# Designing a minibinder against ribosomal protein L22

The target is 60S ribosomal protein L22 from a Candidatus Lokiarchaeota archaeon.

Target sequence: MSETKTITINIKASGTTSKWKDEYTNDLMRSISEMLPHVDVNRKGNELELTAPANFSNRTIKLRIKKFLHQKGLKDKFRPVSYRADDKIGYMVIEKKIIELSYY

Starting binder sequence: SILEDLREIRREGIYDIRKAKSKKEAMQILIESIEEMNFDIKENGAYDEETIKLKNEAIQELLKEVEKKQ

Every structure and outcome here comes from computation, not from an assay.

## E32I

Binder E32 lies in helix 2 and has no dependable contacts, since the starting design cannot be placed on the target with confidence. What happens when it becomes isoleucine?

Prediction: The modelled interface improves, and this candidate becomes the working design. The binder now takes a defined position, with I32 against target R59 and T60. A branched hydrocarbon probably suits the nonpolar parts of those side chains better than a carboxylate, which is costly to take out of water.

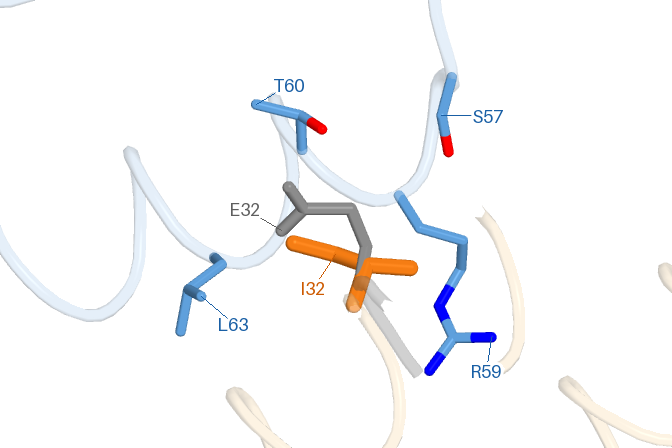
E32I near target S57, R59, T60 and L63, with the old side chain in gray, the new one in orange and target residues in blue. Each close-up shows one of several predicted models, with close polar atoms joined by dashes; some don't hold up in repeat predictions, and the text doesn't count them.

## D16E

In helix 1, binder D16 forms a salt bridge with target R59. What does an extra methylene do?

Prediction: The ranking is essentially unchanged, so the working design keeps D16. E16 rests against R59 without the salt bridge. Elsewhere, binder E12 gains a hydrogen bond to target S82, while binder F39 loses contact with target H70. These changes may roughly cancel.

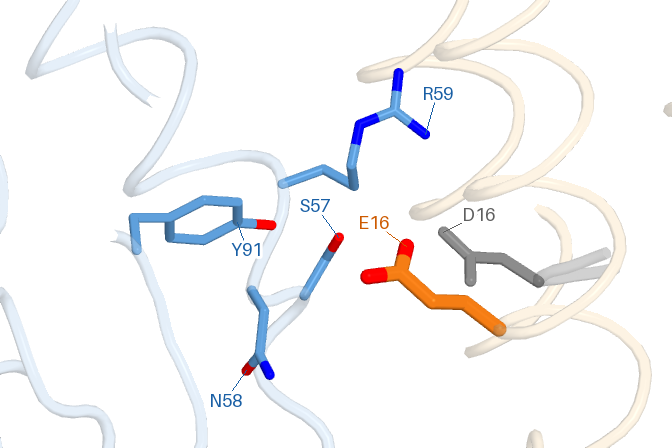
D16E with target S57, N58, R59 and Y91.

## E36M + F39T + D40E + N44D

These mutations all fall in binder helix 2. E36 forms salt bridges with target R59, K62 and K66 and lies against K62, L63 and K66. F39 packs against target L63, K66, K67 and H70, D40 pairs with K66, and N44 grazes K75. How does the combination fare?

Prediction: It ranks far worse and is set aside. The binder no longer has a reliable placement. Losing both the charge at 36 and the ring at 39 is a plausible cause, but this candidate cannot separate the mutations.

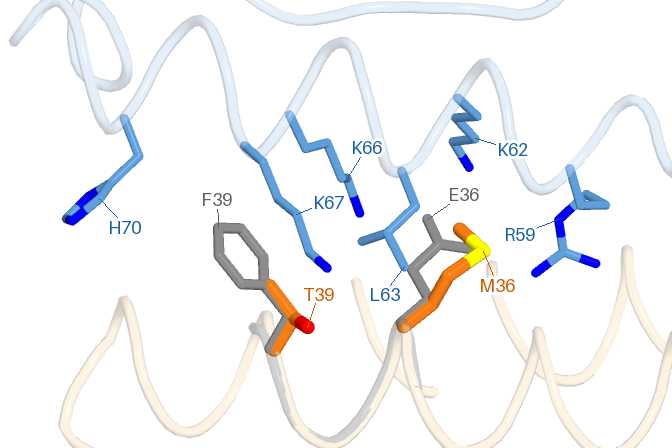
E36M + F39T laid onto the earlier design's pose, with target R59, K62, L63, K66, K67 and H70.

## E35V

Binder E35, in helix 2, only brushes target L63. How does valine do beside that leucine?

Prediction: The mutation is expected to reduce affinity and is not kept. V35 still only brushes L63. Binder E12 gains a hydrogen bond to target S82, but binder E36 and F39 lose their packing on target L63 and H70, respectively. Valine is a poor helix former and may disturb its neighbours without adding much contact itself.

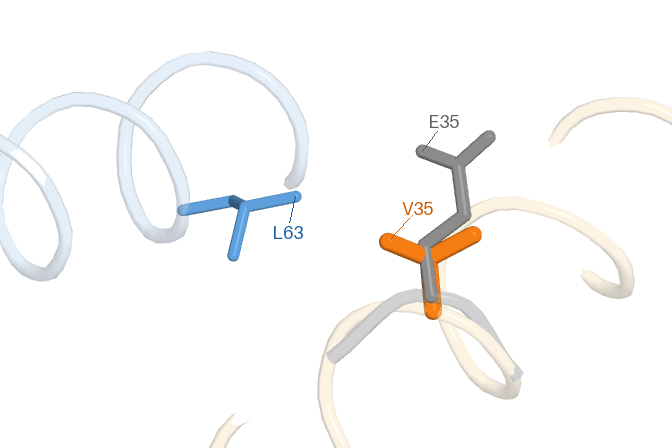
E35V beside target L63.

## E8I + D16E + E35N + E43N

In binder helix 1, E8 lightly touches target K62 and D16 pairs with target R59. In helix 2, E35 grazes target L63, while E43 lies against target H70 and hydrogen-bonds to it. What follows from changing them together?

Prediction: The modelled interface deteriorates sharply, leaving the working design as it was. No trustworthy pose remains. D16E was neutral alone, so suspicion falls on the other mutations or their combination. They remove negative charge opposite a basic surface, and asparagine may also weaken helix 2.

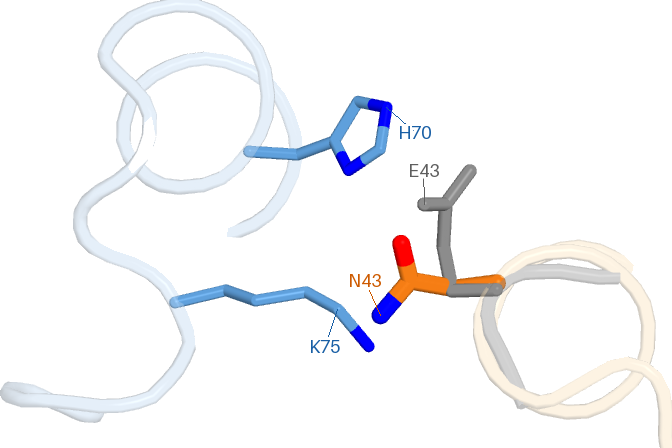
E43N laid onto the earlier design's pose, with target H70 and K75.

## G13E

Binder G13, in helix 1, makes slight contact with target R59. What if glutamate takes its place?

Prediction: The candidate is predicted to bind far worse and is dropped. Its position on the target becomes uncertain. Although glutamate could in principle pair with arginine, the likely problem is space: glycine has no side chain, and a long one here may crowd R59 or the binder's own helices.

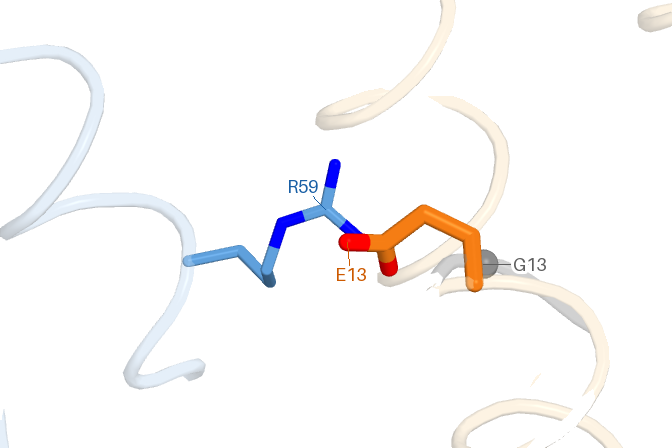
G13E laid onto the earlier design's pose, with target R59.

## E36K

Binder E36 forms salt bridges with target R59, K62 and K66 and also packs against L63. What does reversing its charge do?

Prediction: This is expected to hurt, and E36 stays. The binder adopts a different pose, in which K36 just reaches target R79. The basic cluster that accommodated glutamate probably repels lysine.

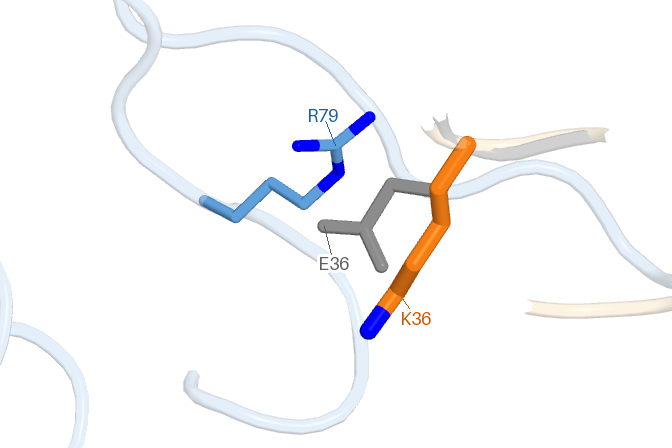
E36K with the old binder laid onto the new pose, showing target R79.

## F39D

The ring of binder F39 lies against target L63, K66, K67 and H70. How does aspartate fare among these residues?

Prediction: It ranks much worse and is discarded. The complex has no dependable arrangement. Lysines end in positive charges, but their stems are hydrocarbon, and together with leucine and histidine they probably offer a surface better suited to a broad ring than to a short acid.

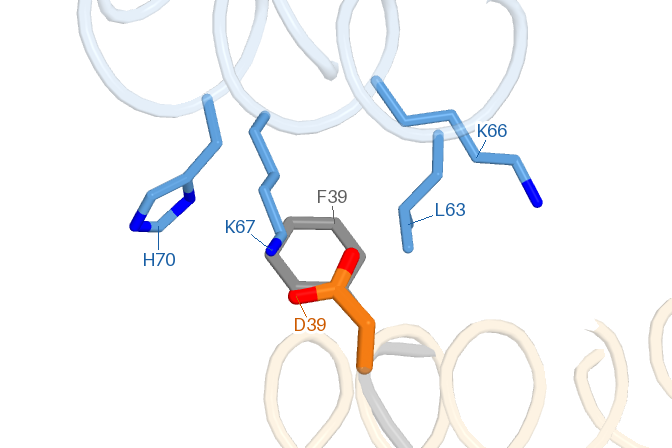
F39D laid onto the earlier design's pose, with target L63, K66, K67 and H70.

## L63I

The binder has its own L63, in helix 3, with no consistent contact to the target. Does changing it to isoleucine matter?

Prediction: The ranking holds about level, and leucine is retained. I63 makes no lasting target contact either, as might be expected of a conservative swap away from the interface.

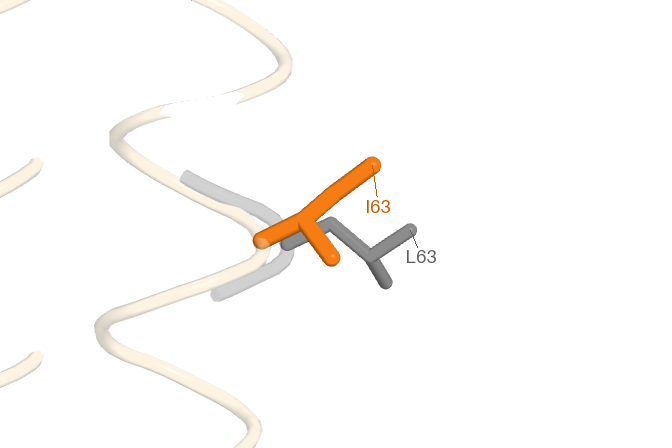
Binder L63I, with no target residue close enough to be drawn.

## E43A

Binder E43, in helix 2, packs against target H70 and forms a hydrogen bond with it. What happens when it is trimmed to alanine?

Prediction: The mutation is expected to enhance affinity and joins E32I in the working design. The hydrogen bond is gone, but A43 lies against both H70 and target K75. A small, helix-favoring residue may allow a closer approach that is worth more than the polar contact.

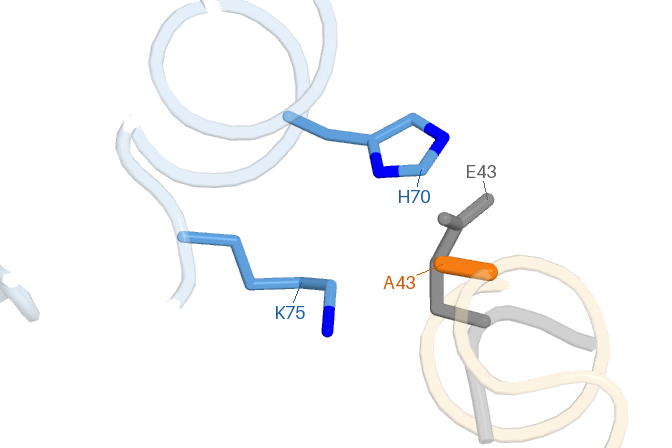
E43A with target H70 and K75.

## E36D

Binder E36 pairs with target R59, K62 and K66 while packing against K62, L63 and K66. What if the charge stays but the side chain shortens?

Prediction: The candidate ranks far worse, so glutamate remains. D36 keeps the salt bridges to R59 and K66, but loses the one to K62 along with the packing. Charge alone seems insufficient, and glutamate's reach is probably needed to engage the whole cluster.

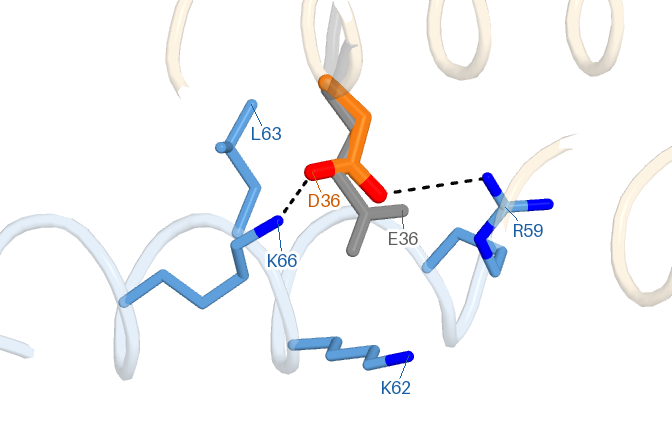
E36D with target R59, K62, L63 and K66.

## E12R

In helix 1, binder E12 forms a salt bridge with target K62. How does arginine compare?

Prediction: Arginine is predicted to bind worse and is not adopted. The salt bridge disappears, and R12 makes only glancing contact with target R59. A positive charge is probably unwelcome so near R59 and K62.

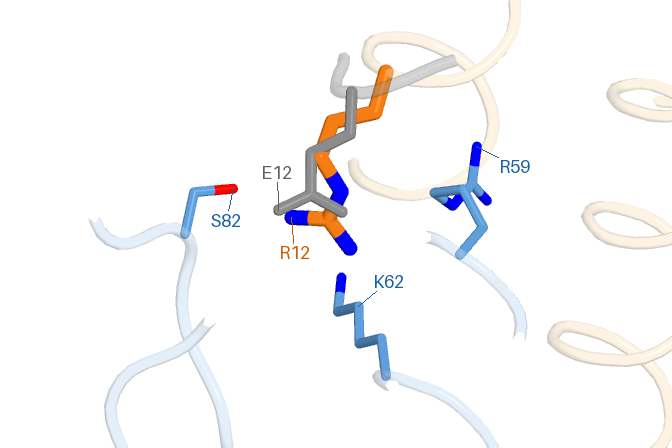
E12R with target R59, K62 and S82.

## G13E

Binder G13 still lightly touches target R59, and the working design now includes A43. How does glutamate fare in this setting?

Prediction: Again the modelled interface deteriorates severely, and glycine stays. The binder cannot be placed reliably. Seeing this in both backgrounds supports the idea that position 13 has little room, though the result could also reflect the added charge.

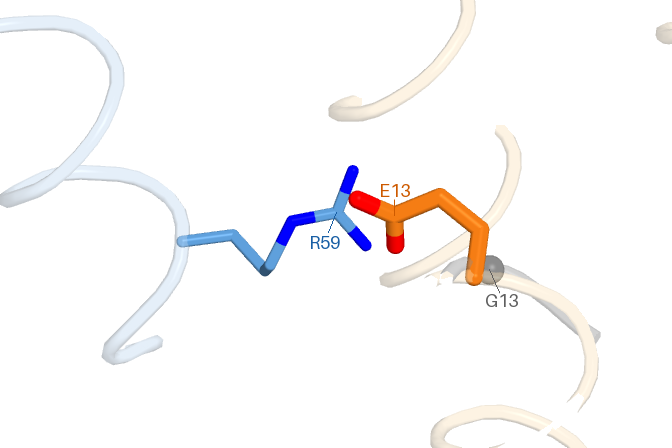
G13E laid onto the earlier design's pose, with target R59.

## A43M

Binder A43 sits against target H70 and K75. What does a longer nonpolar side chain do there?

Prediction: Methionine ranks worse, and the working design keeps alanine. M43 touches the same residues, so the contacts alone do not explain the drop. Since alanine also outranks glutamate, small size may be what this position favors.

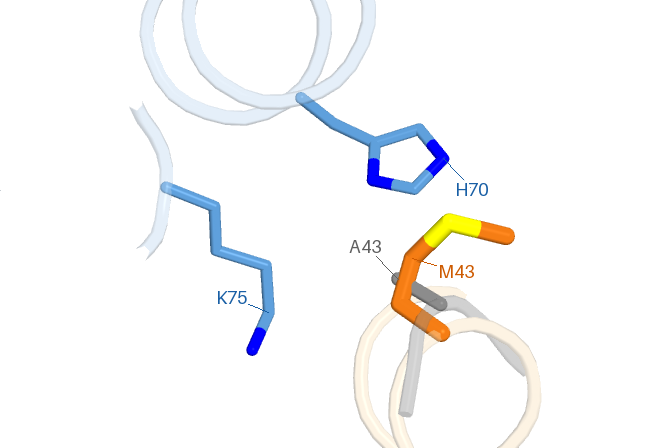
A43M with target H70 and K75.

## F39M

Binder F39 covers target L63, K66, K67 and H70. Methionine is also hydrophobic, but flexible and without a ring. What is the effect of the swap?

Prediction: It is expected to reduce affinity greatly and is rejected. No well-defined pose survives. Taken with F39D, this suggests that the site needs the breadth and rigidity of the aromatic ring as well as its nonpolar character.

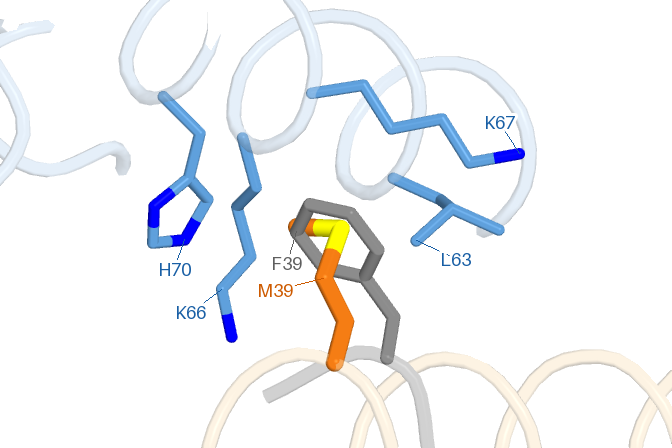
F39M laid onto the earlier design's pose, with target L63, K66, K67 and H70.

## E12D + D16E + Q28R + K55M

In binder helix 1, E12 pairs with target K62 and D16 with target R59. Q28 in helix 2 and K55 in helix 3 have no persistent target contacts. What do these mutations do together?

Prediction: The candidate is predicted to bind better, and the whole set enters the working design. D12 lightly touches target R59, K62 and S82, while E16 forms a salt bridge with R59. R28 grazes target N55, and M55 still has no regular contact.

The acids of helix 1 may now fit the basic surface better, but no single mutation can take the credit. D16E made no real difference alone in an earlier background, and the others are not tested separately.

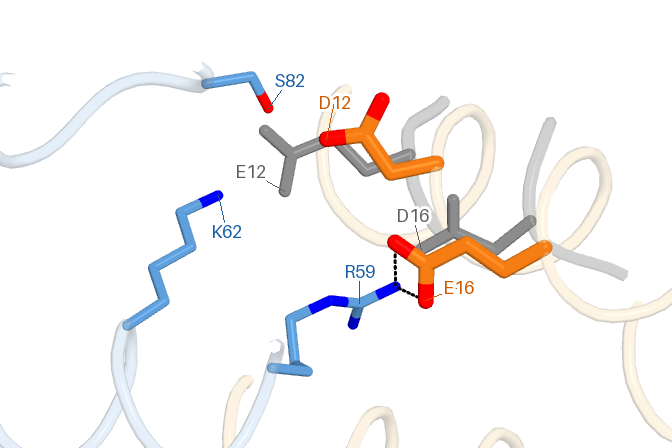
E12D + D16E with target R59, K62 and S82.

## E36D

In the updated working design, binder E36 both packs against and forms salt bridges with target R59, K62 and K66. With helix 1 altered, how does aspartate do?

Prediction: It is again expected to hurt badly, and E36 is kept. D36 pairs with R59 and K66 but not K62, and its packing is lost. Binder D40 also stops packing against K66. The apparent need for glutamate's length carries over to this background.

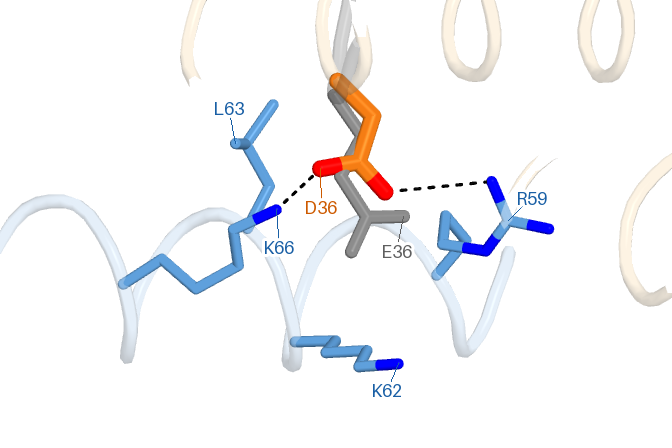
E36D with target R59, K62, L63 and K66.

## I32L

Binder I32 rests on target R59 and T60. What changes with its isomer, leucine?

Prediction: The modelled interface deteriorates, so isoleucine stays. L32 keeps the contact with R59 but loses T60. Isoleucine branches nearer the backbone, which probably puts its bulk where it can meet both residues.

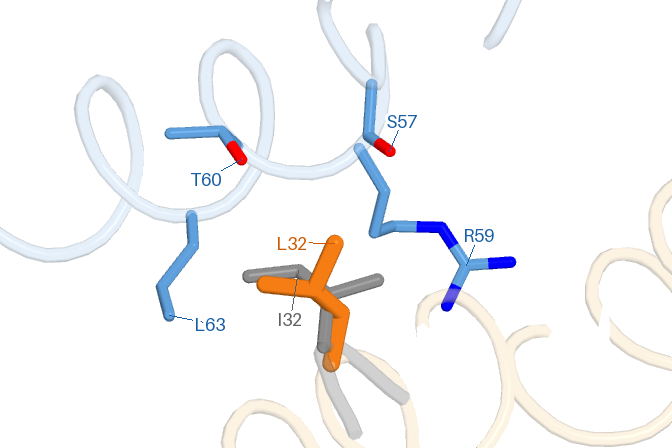
I32L with target S57, R59, T60 and L63.

## R28Q + E35Q + D40I + T51A

In binder helix 2, R28 grazes target N55, E35 grazes target L63, and D40 packs against target K66 and forms a salt bridge with it. T51, in helix 3, has no consistent target contact. How does this set compare?

Prediction: It ranks far worse, and the working design is unchanged. The binder is left without a convincing pose. Removing the D40 salt bridge is a reasonable suspect, as is the overall loss of acidic groups from helix 2, but neither is isolated here.

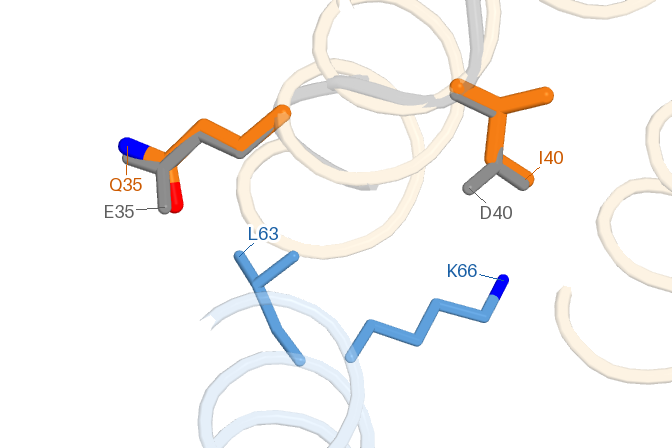
D40I + E35Q laid onto the earlier design's pose, with target L63 and K66.

## The best design

The best design carries E12D + D16E + Q28R + E32I + E43A + K55M. It ranks far better than the starting binder, and its interface is predicted with confidence.

Final sequence: SILEDLREIRRDGIYEIRKAKSKKEAMRILIISIEEMNFDIKANGAYDEETIKLMNEAIQELLKEVEKKQ

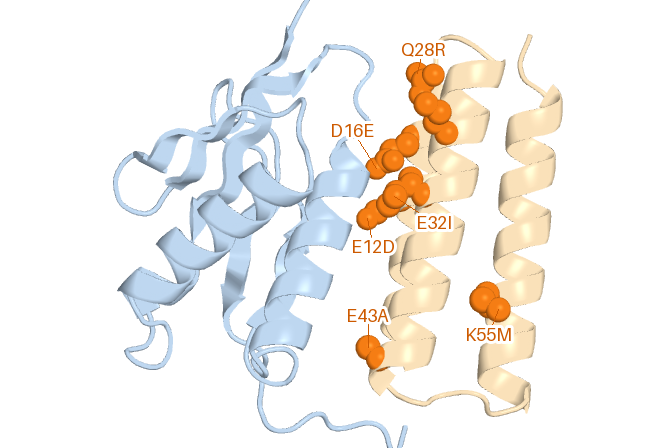
The whole final complex, with the target in pale blue, the binder in pale orange and side chains that differ from the start as orange spheres.

## What this target wants

The predictions favor a binder that meets the basic helical surface running from target R59 to H70 with well-placed acids and closely fitting nonpolar groups. Binder helix 2 carries most of the interface. Position 36 favors glutamate, long enough to pair with target R59, K62 and K66. Position 39 favors phenylalanine against target L63, K66, K67 and H70. Isoleucine suits position 32, over target R59 and T60, and a small alanine suits position 43, beside target K75.

Polar contacts surround this core in the final model. Binder E8, E16 and D40 form salt bridges with target K62, R59 and K66, respectively, while binder S33 and N44 hydrogen-bond to target R59 and K75. Their individual importance is less certain. The predictions also favor keeping glycine at binder position 13 and an acid at 12.

The changes to avoid, on these predictions, are a positive charge at binder position 12 or 36, a shorter acid at 36, loss of the ring at 39, glutamate at 13, valine at 35, leucine at 32 and a long side chain at 43. Negative charge appears to help on this basic target only where the side chain's length and shape also fit.